The surface this binder covers lies on a putative acetyltransferase from Bacillota. It spans several strands bearing aromatic, aliphatic and charged side chains, the edge of a helix, and loops that include a distinctly acidic stretch. The binder is an 81-residue minibinder. Every structure here is computed, and every change in binding is judged by prediction rather than measured at the bench.

Target sequence: MSIYIESVDSFNINEVKNLKIAKKQFHFIETITDCLNEAMKSSQWHPIAIYKGNIVVGFAIYGCFGENKETWIDRILIDEQHQRKGYGREAMKLLINLVLNKYDINTIYLSIVRNNDIARALYEELGFRYTSIDDLNGELIFKYNKH

Starting binder: MLRPPPASPEEVEARMRALAERYPDIAYFFDEAAGEYVFRVRSGDEVHELRGRSLAELAESLNRNPEILRRLLVRNVEEQQ

In silico complex, binder last:
């Protein structure tokens, strides 16, 4: 069975809301439900469910903004019971290809909290590079450029 | 979207001042007529502002829509390079 992604919809939204965040990620103050509700108020954000076989194992959001098509992938979240199996890496590869093709763009942005070395290492391995810009909350902004 | 705890209003202001000092298309000032602190980002023909009568209000406006401002800051910096 392989990893695939689908839009969050009425059939999978409860499974997505039930994803469990690992306890070592306690510094996050937003619930998955809050994140989904915020994303669904905007036609520009697209929440997705990450599947392994018939099981939702994760969640992410992507969006494209403005006439310059500034494209963002916001955080991959993998359920705590499914971590360390490469699902986040595979989901990011799928998302990168999806947004590059859907929006016909060359550049993708994301941000990470400071001291999230695991996420930083993964994104750098996938080709993201730190832009030397922090946002106003102190998150590090990274950029992917298509070859 | 999962977010870290928000930065203090003082920390947000310090970052706004630093960006305004570094980049000519970014401004941070007090609007005397409106009685508001203003953080403004210009990128080509686009202009976006955060406003608040206090530092706490200004920081709160950031928390309502941080992704849009992040995108504009990145665009502004890349136009300077």
């Amino acid at each position: 069975m392989s990893i695939y992604i689908e839009s969050v919809d009425s059939f999978n939204i409860n499974e997505v809301k039930n994803l469990k965040i690992a306890k070592k990620q306690f510094h996050f103050i937003e619930t998955i439900t809050d994140c989904l509700n915020e994303a669904m108020k905007s036609s520009q954000w697209h929440p997705i469910a990450i599947y392994k076989g018939n099981i939702v194992v994760g969640f992410a959001i992507y969006g494209c903004f403005g006439e310059n098509k500034e494209t963002w992938i916001d955080r991959i979240l993998i359920d705590e019971q499914h971590q360390r199996k490469g699902y986040g890496r595979e989901a990011m590869k799928l998302l990168i290809n999806l947004v590059l093709n859907k929006y016909d763009i060359n550049t993708i942005y994301l941000s990470i909290v400071r001291n999230n070395d695991i996420a930083r290492a993964l994104y750098e391995e996938l080709g993201f590079r730190y832009t030397s810009i922090d946002d106003l909350n102190g998150e590090l902004i990274f950029k992917y450029n298509k070859h | 979207m999962l977010r870290p705890p928000p930065a203090s209003p003082e920390e947000v202001e310090a970052r706004m001042r630093a960006l305004a000092e570094r980049y000519p298309d970014i401004a941070y000032f007090f609007d005397e007529a409106a009685g508001e602190y203003v953080f403004r980002v210009r990128s080509g023909d686009e202009v976006h502002e955060l406003r608040g009568r206090s530092l706490a209000e200004l920081a709160e406006s950031l928390n309502r829509n941080p992704e849009i401002l992040r995108r504009l800051l990145v665009r502004n910096v890349e136009e300077q390079q």

Each mutant is built on, and compared with, the current lead, meaning the best design so far. At the outset that is the starting binder, which cannot be placed reliably on the target.

The first mutant is L2W+F39E+R70T. The binder's Leu2 sits in the N-terminal loop, Phe39 in strand 2 and Arg70 in helix 3, none with contacts that can be trusted. Following these substitutions, the target is predicted to be bound worse than by the current lead. The mutant has no reliable placement either, so there is no structural explanation to offer.

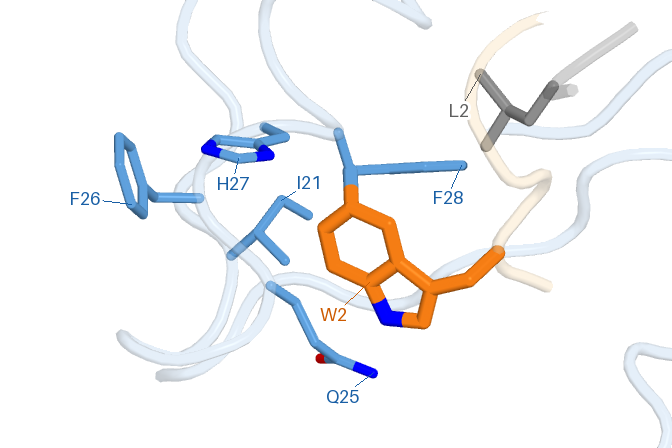
L2W near target Gln25, Phe26, His27 and Phe28, with the old binder laid onto the new pose, the old side chain gray, the new one orange and the target's residues blue. Each close-up shows one of several predicted models, with close polar atoms joined by dashes; only those that persist from model to model count as bonds in the text.

R3H replaces the binder's loop residue Arg3, whose partners are unknown, with a shorter, mostly neutral ring. Modeling suggests that the binder loses affinity for the target. The pose stays uncertain, so blaming the lost charge or reach is only a guess.

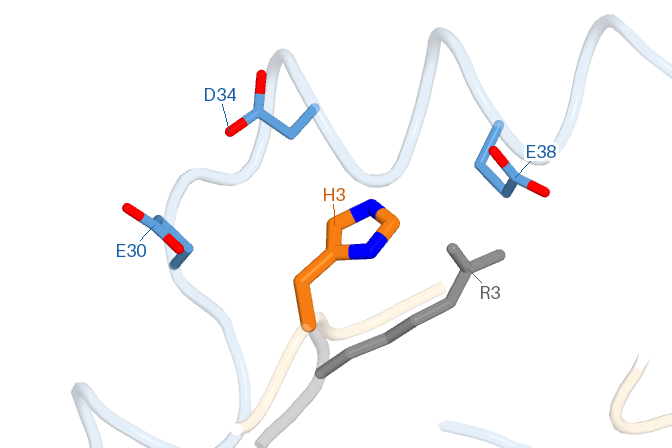
R3H with target Glu30, Asp34 and Glu38, the old binder superimposed on the new pose.

L2I+E46D+R70N makes conservative changes at the binder's Leu2 and at Glu46 in strand 3, and shortens Arg70 to a neutral amide. Again there are no dependable contacts to start from. The computed outcome for engagement of the target is a loss. No convincing complex emerges, and the substitutions cannot be separated.

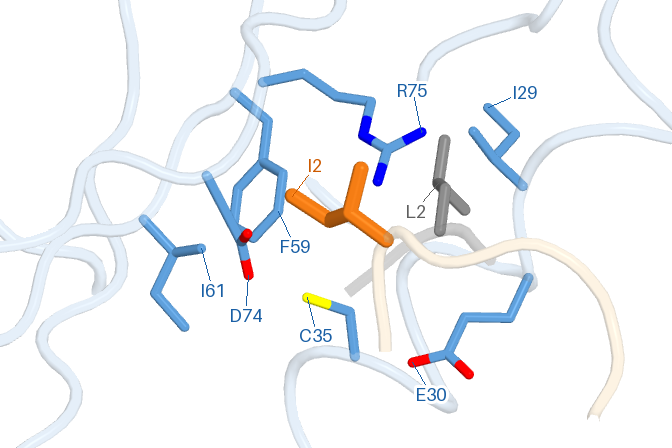
L2I among target Ile29, Glu30, Cys35, Phe59 and Ile61.

R15Y puts an aromatic ring in place of the binder's Arg15, a helix 1 residue with no assignable partner. In silico, this should lower affinity for the target. The docking remains too uncertain to say why.

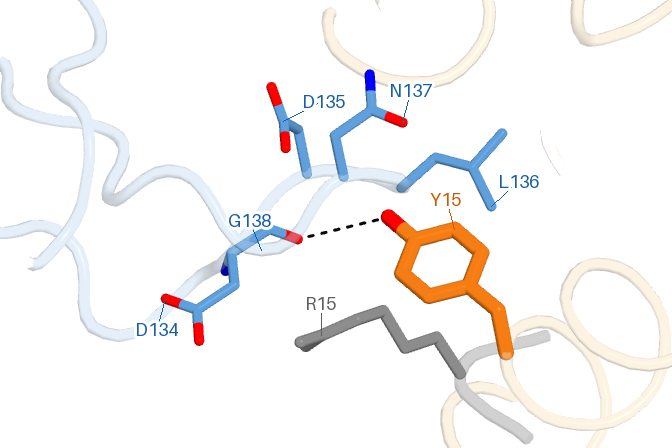
R15Y beside the target loop from Asp134 to Gly138.

P5E+R70D+E78K adds an acid at the binder's loop residue Pro5 and reverses the charges of Arg70 and Glu78 in helix 3, all without defined contacts. With these changes, the target is expected to be held less well than by the current lead. This mutant also fails to settle, leaving the cause open.

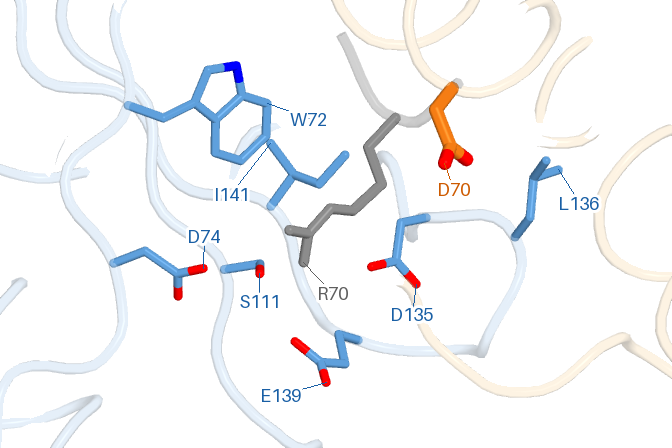
R70D with target Trp72, Asp74, Ser111, Asp135 and Glu139.

R3Y+E67D+R70V removes the charges of the binder's Arg3 and Arg70 and shortens Glu67 in helix 3, still with no known partners. Modeling suggests that affinity drops. There is no trustworthy interface to interpret, and the starting binder remains the current lead.

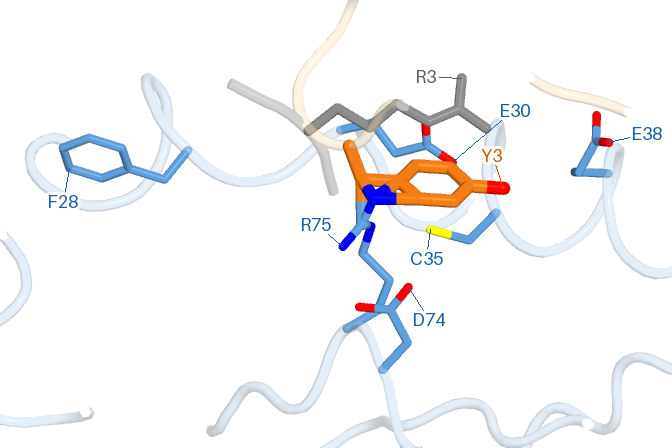
R3Y near target Phe28, Glu30, Glu38, Asp74 and Arg75.

P6Q exchanges the binder's Pro6, a loop residue with no established contacts, for glutamine. The predicted outcome is a large improvement in engagement of the target. The binder now takes a defined pose, although Gln6 itself only grazes target Asn137. So light a contact hardly explains the gain. Removing proline frees the backbone and restores an amide NH, which may let the N-terminal loop lie along the target. P6Q is carried forward.

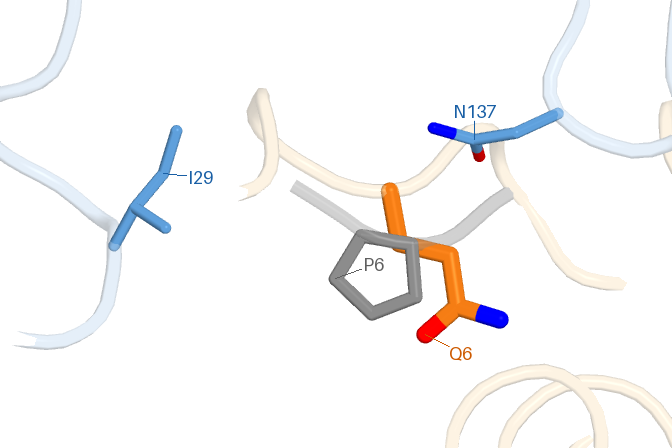
P6Q with target Ile29 and Asn137.

R3T alters the binder's Arg3, which in the new lead sits close to another positive charge, target Arg75. In silico, this should lower affinity sharply. The defined pose disappears. Relieving a like-charge pair looks attractive, but the target also has acidic groups in this region, and arginine's reach toward them may outweigh the repulsion. That would fit the loss with histidine too.

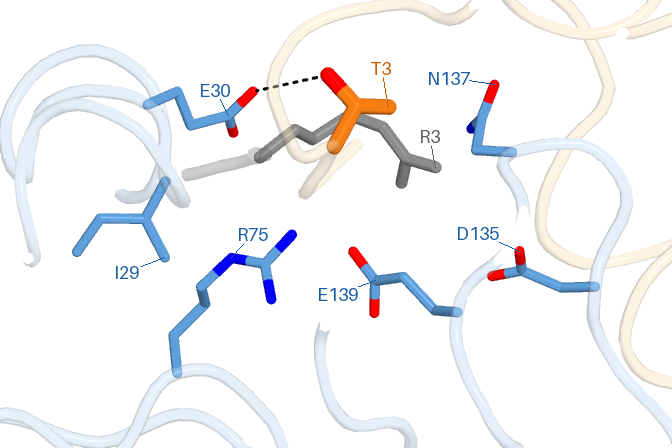
R3T with target Glu30, Arg75, Asp135 and Glu139.

M16Q changes the binder's Met16, which rests against target Leu136 from helix 1. Following this substitution, the target is predicted to be bound far worse than by the current lead, and the binder can no longer be placed with confidence. Glutamine is about as long as methionine but polar, so the target's leucine probably needs a nonpolar neighbor here.

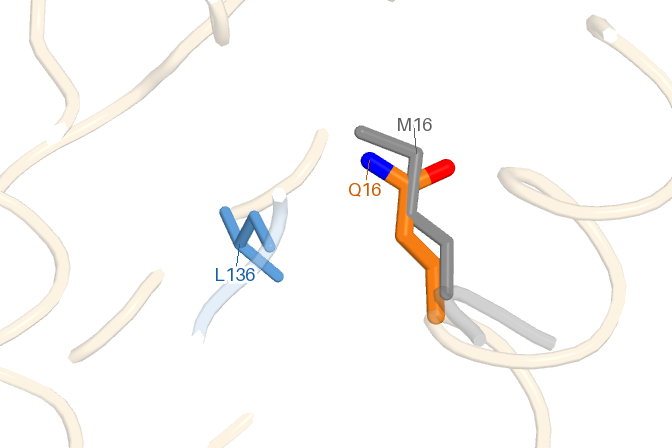
M16Q next to target Leu136.

M16R+L50E+E78M affects separate parts of the binder. Met16 lies against target Leu136, Leu50 in strand 3 just brushes that leucine, and Glu78 makes a hydrogen bond to target Tyr109 and a salt bridge to target Lys143. Modeling suggests a severe loss of affinity, with no dependable pose left. Charges around a hydrophobic side chain and the removal of polar bonds are both plausible causes, and this mutant cannot distinguish them.

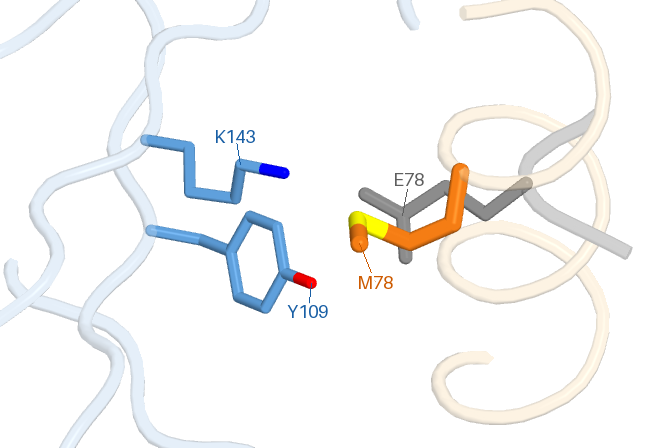
E78M with target Tyr109 and Lys143.

R3V+L69W+V74I changes the binder's Arg3, near target Arg75, along with Leu69 and Val74 in helix 3. Leu69 contacts target Leu136, while Val74 nestles among target Trp72, Tyr109, Ile133 and Ile141. The computed result for engagement is a large loss. Ile74 keeps the same partners, but Trp69 only skims target Leu136, and Val3 has little contact with target Arg75 and Glu139. The binder's Glu67 also ends up near the like-charged target Glu38. Losing the arginine and fitting a bulky indole are reasonable suspects, though neither is isolated.

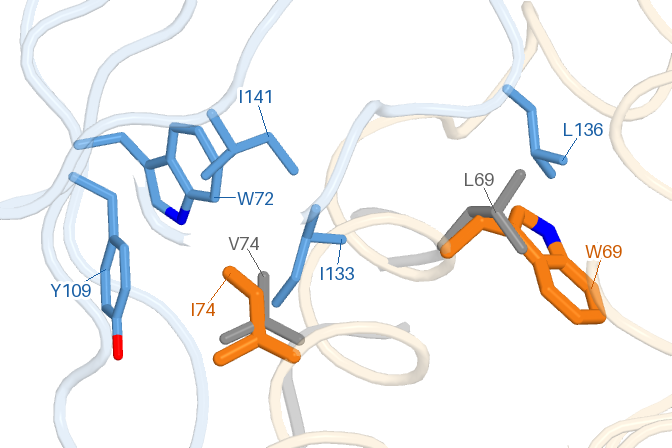
V74I and L69W with target Trp72, Tyr109, Ile133, Leu136 and Ile141.

L69S trades the binder's Leu69, which leans on target Leu136, for a small hydroxyl side chain. In silico, affinity should fall steeply. No reliable pose survives. Serine is probably too small and polar to cover the target's leucine, and together with the tryptophan mutant this suggests that a medium-sized aliphatic residue fits best.

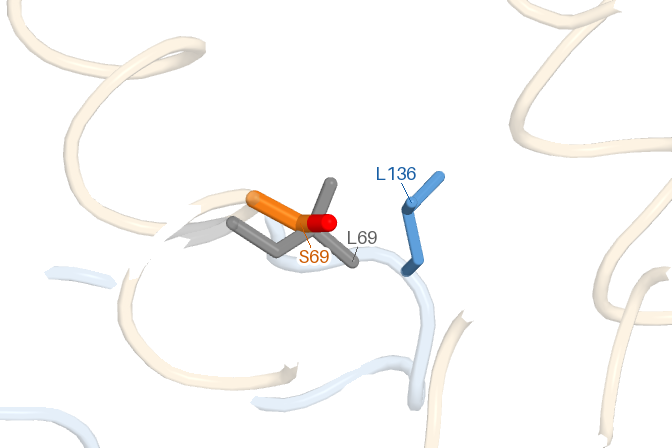
L69S next to target Leu136.

L2W now appears alone. The binder's Leu2 lies against target Glu30, Thr31, Ile32 and Leu77 and makes a backbone hydrogen bond to target Arg75. After the substitution, the target is expected to be bound about as well as by the current lead. Trp2 makes only glancing contact with target Glu30, Glu38 and Arg75, and the binder's Leu69 loses its packing against target Leu136. The contacts do not explain why this costs so little. The current lead is unchanged.

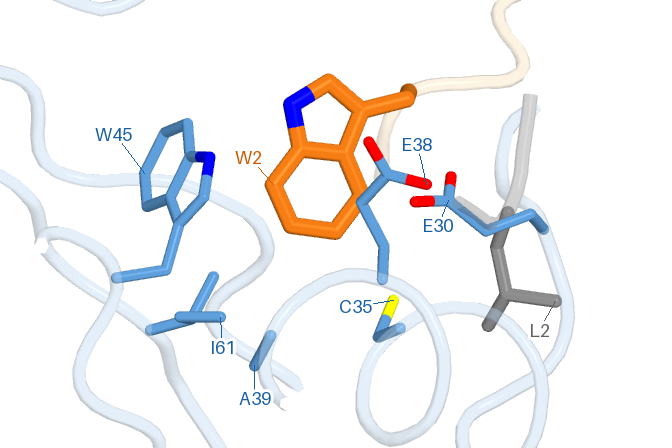
L2W near target Glu30, Cys35, Glu38 and Trp45, with the old binder overlaid on the new pose.

R70K keeps the positive charge of the binder's Arg70, which lies on target Trp72 and forms a salt bridge with target Asp74. Modeling suggests that the binder loses much of its affinity, and its placement becomes uncertain. Charge alone is apparently insufficient. Arginine's flat guanidinium group can rest against an aromatic ring while donating hydrogen bonds in several directions, a geometry that lysine imitates poorly.

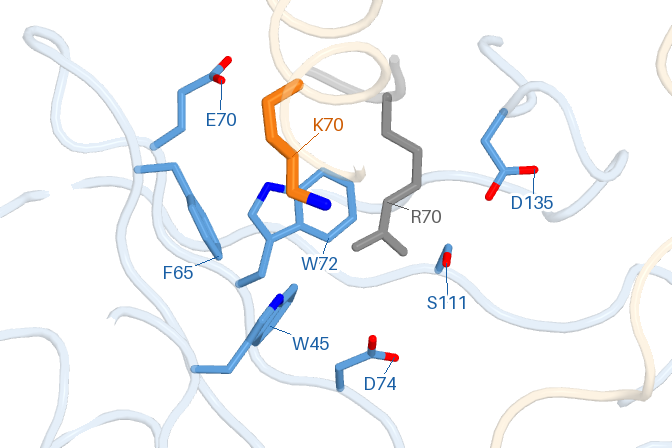
R70K with target Trp72, Asp74, Ser111 and Asp135.

L2W+P4E+L62Y combines the substitution at the binder's Leu2, whose contacts are as above, with changes at Pro4 and Leu62. Pro4, in the loop, touches target Ile29, Val113 and Glu139, and Leu62, in helix 2, touches target Leu136. The predicted outcome for engagement is an improvement. Trp2 keeps the backbone hydrogen bond to target Arg75, and Glu4 makes one to target Asn137. Tyr62 hydrogen-bonds to target Asp135 and lies along Asp135, Leu136 and Asn137.

Elsewhere in the binder, Met1 now meets target Cys35, Val12 meets target Leu136, and Gln6 gains a backbone hydrogen bond to target Asn137. Since L2W alone is neutral, the gain likely involves the freer backbone at position 4, the tyrosine, or both. All three substitutions are carried forward.

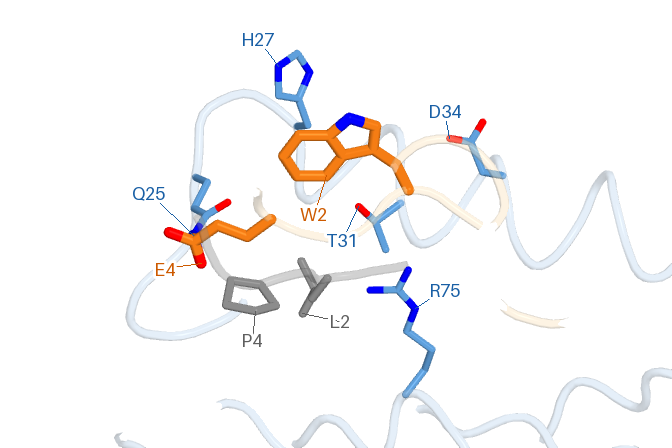
L2W and P4E with target Gln25, His27, Thr31, Asp34 and Arg75, the old binder laid onto the new pose.

L19Y enlarges the binder's Leu19, a helix 1 residue that only just reaches target Leu136. In silico, this should raise affinity greatly. Tyr19 packs against that leucine and hydrogen-bonds to the backbone of target Asp134, while the binder's Arg3 gains a hydrogen bond to the backbone of target Asp74. Tyrosine seems to suit this loop because its ring covers the hydrophobic side chain and its hydroxyl reaches the polar backbone beside it. This mutant becomes the current lead.

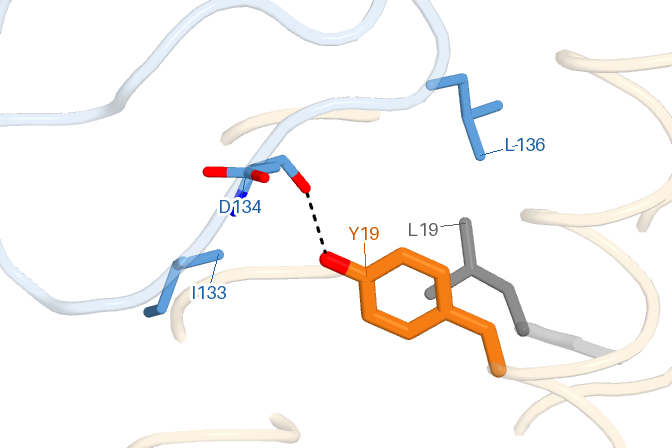
L19Y with target Ile133, Asp134 and Leu136.

Y19M+L50Y+L73G alters the binder's surroundings for target Leu136. Tyr19 covers it while bonding to the backbone of target Asp134, Leu50 touches it lightly, and Leu73 presses on it from helix 3. Following these substitutions, the target is predicted to be bound far worse than by the current lead. The complex loses its defined pose. Methionine lacks the hydroxyl, tyrosine may crowd position 50, and glycine removes packing and tends to weaken a helix, so any of them could contribute.

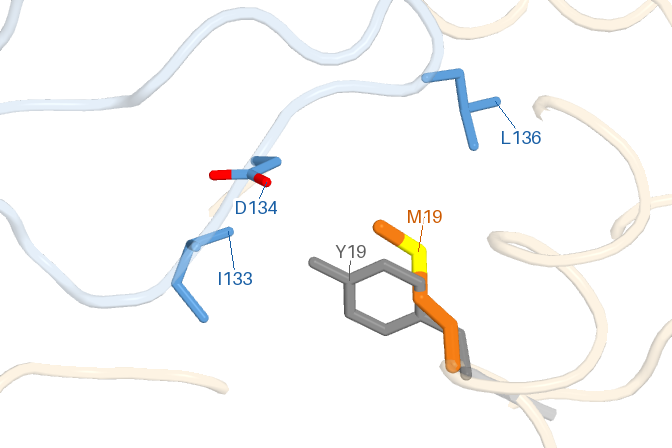
Y19M with target Ile133, Asp134 and Leu136.

R70I makes the binder's position 70 hydrophobic. In the current lead, Arg70 lies against target Trp72 and Asp135, pairs with target Asp74 and hydrogen-bonds to target Ser111. Modeling suggests a large drop in affinity. Ile70 still packs against target Trp72 and Asp135 and adds Ile141, but the polar bonds are gone. The binder's Arg3 also loses its hydrogen bond to the target Asp74 backbone, and Glu4 and Gln6 lose theirs to target Asn137. New hydrogen bonds from the binder's Tyr62 to the target Leu136 backbone and from its Asn63 to target Asn137 apparently do not compensate. As with lysine, the likely lesson is that this site favors the guanidinium group itself.

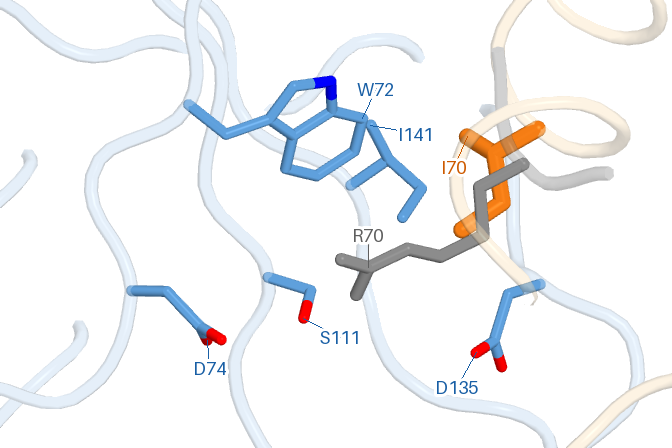
R70I with target Trp72, Asp74, Ser111, Asp135 and Ile141.

N63G+L73F+E78S changes the binder's Asn63 in helix 2, which grazes target Asn137, its Leu73, which contacts target Leu136, and its Glu78, which bonds to target Tyr109 and Lys143. The computed outcome for engagement is a large loss. Phe73 packs against target Asp135 and Leu136, but neither Gly63 nor Ser78 holds a consistent contact. The binder's Arg15 gains a hydrogen bond to the target Leu136 backbone, while its Arg3 loses those to target Ser111 and the Asp74 backbone. Losing the glutamate's bonds is a plausible cause, although the other substitutions may share the blame.

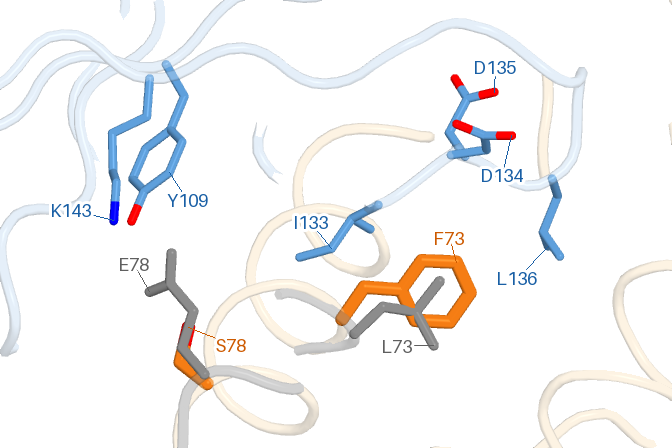
L73F and E78S with target Tyr109, Asp135, Leu136 and Lys143.

The best design overall is the starting binder with L2W+P4E+P6Q+L19Y+L62Y. It is predicted to bind far better than the start, with a confidently modeled interface.

Final binder: MWREPQASPEEVEARMRAYAERYPDIAYFFDEAAGEYVFRVRSGDEVHELRGRSLAELAESYNRNPEILRRLLVRNVEEQQ

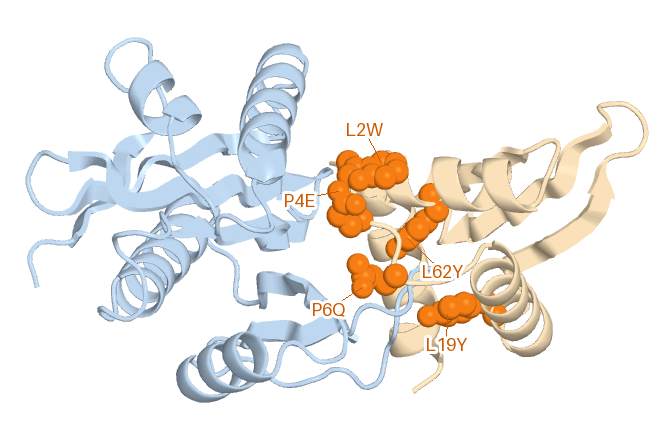
The whole final complex, with the target pale blue, the binder pale orange and the side chains that differ from the start as orange spheres.

For this target, the predictions favor a hydrophobic cradle around its Leu136. The binder builds one from Val12, Met16, Phe39, Leu69 and Leu73, with Tyr19 and Tyr62 adding both ring packing and hydrogen bonds to the target's loop. Single substitutions give the clearest support for a nonpolar side chain at position 16, tyrosine at 19 and leucine at 69.

Along the target's strands, the predictions favor the mixed face of binder helix 3. Position 70 calls for arginine, lying on target Trp72 and bonding to Asp74 and Ser111. The binder's Val74 fills the patch formed by target Trp72, Tyr109, Ile133 and Ile141, its Arg71 and Arg75 pair with target Glu70, and its Glu78 engages target Tyr109 and Lys143, though none of these is tested alone.

In the binder's N-terminal loop, they favor a backbone able to hydrogen-bond to target Asn137 at positions 4 and 6, and they accept leucine or tryptophan at position 2. Arg3 is worth keeping despite the nearby target Arg75, since in the final model it forms salt bridges with target Asp74 and Glu139. The changes they argue against are proline at position 6, small or polar replacements for the hydrophobic residues lining the cradle, and giving up arginine at 3 or 70, even for lysine at the latter.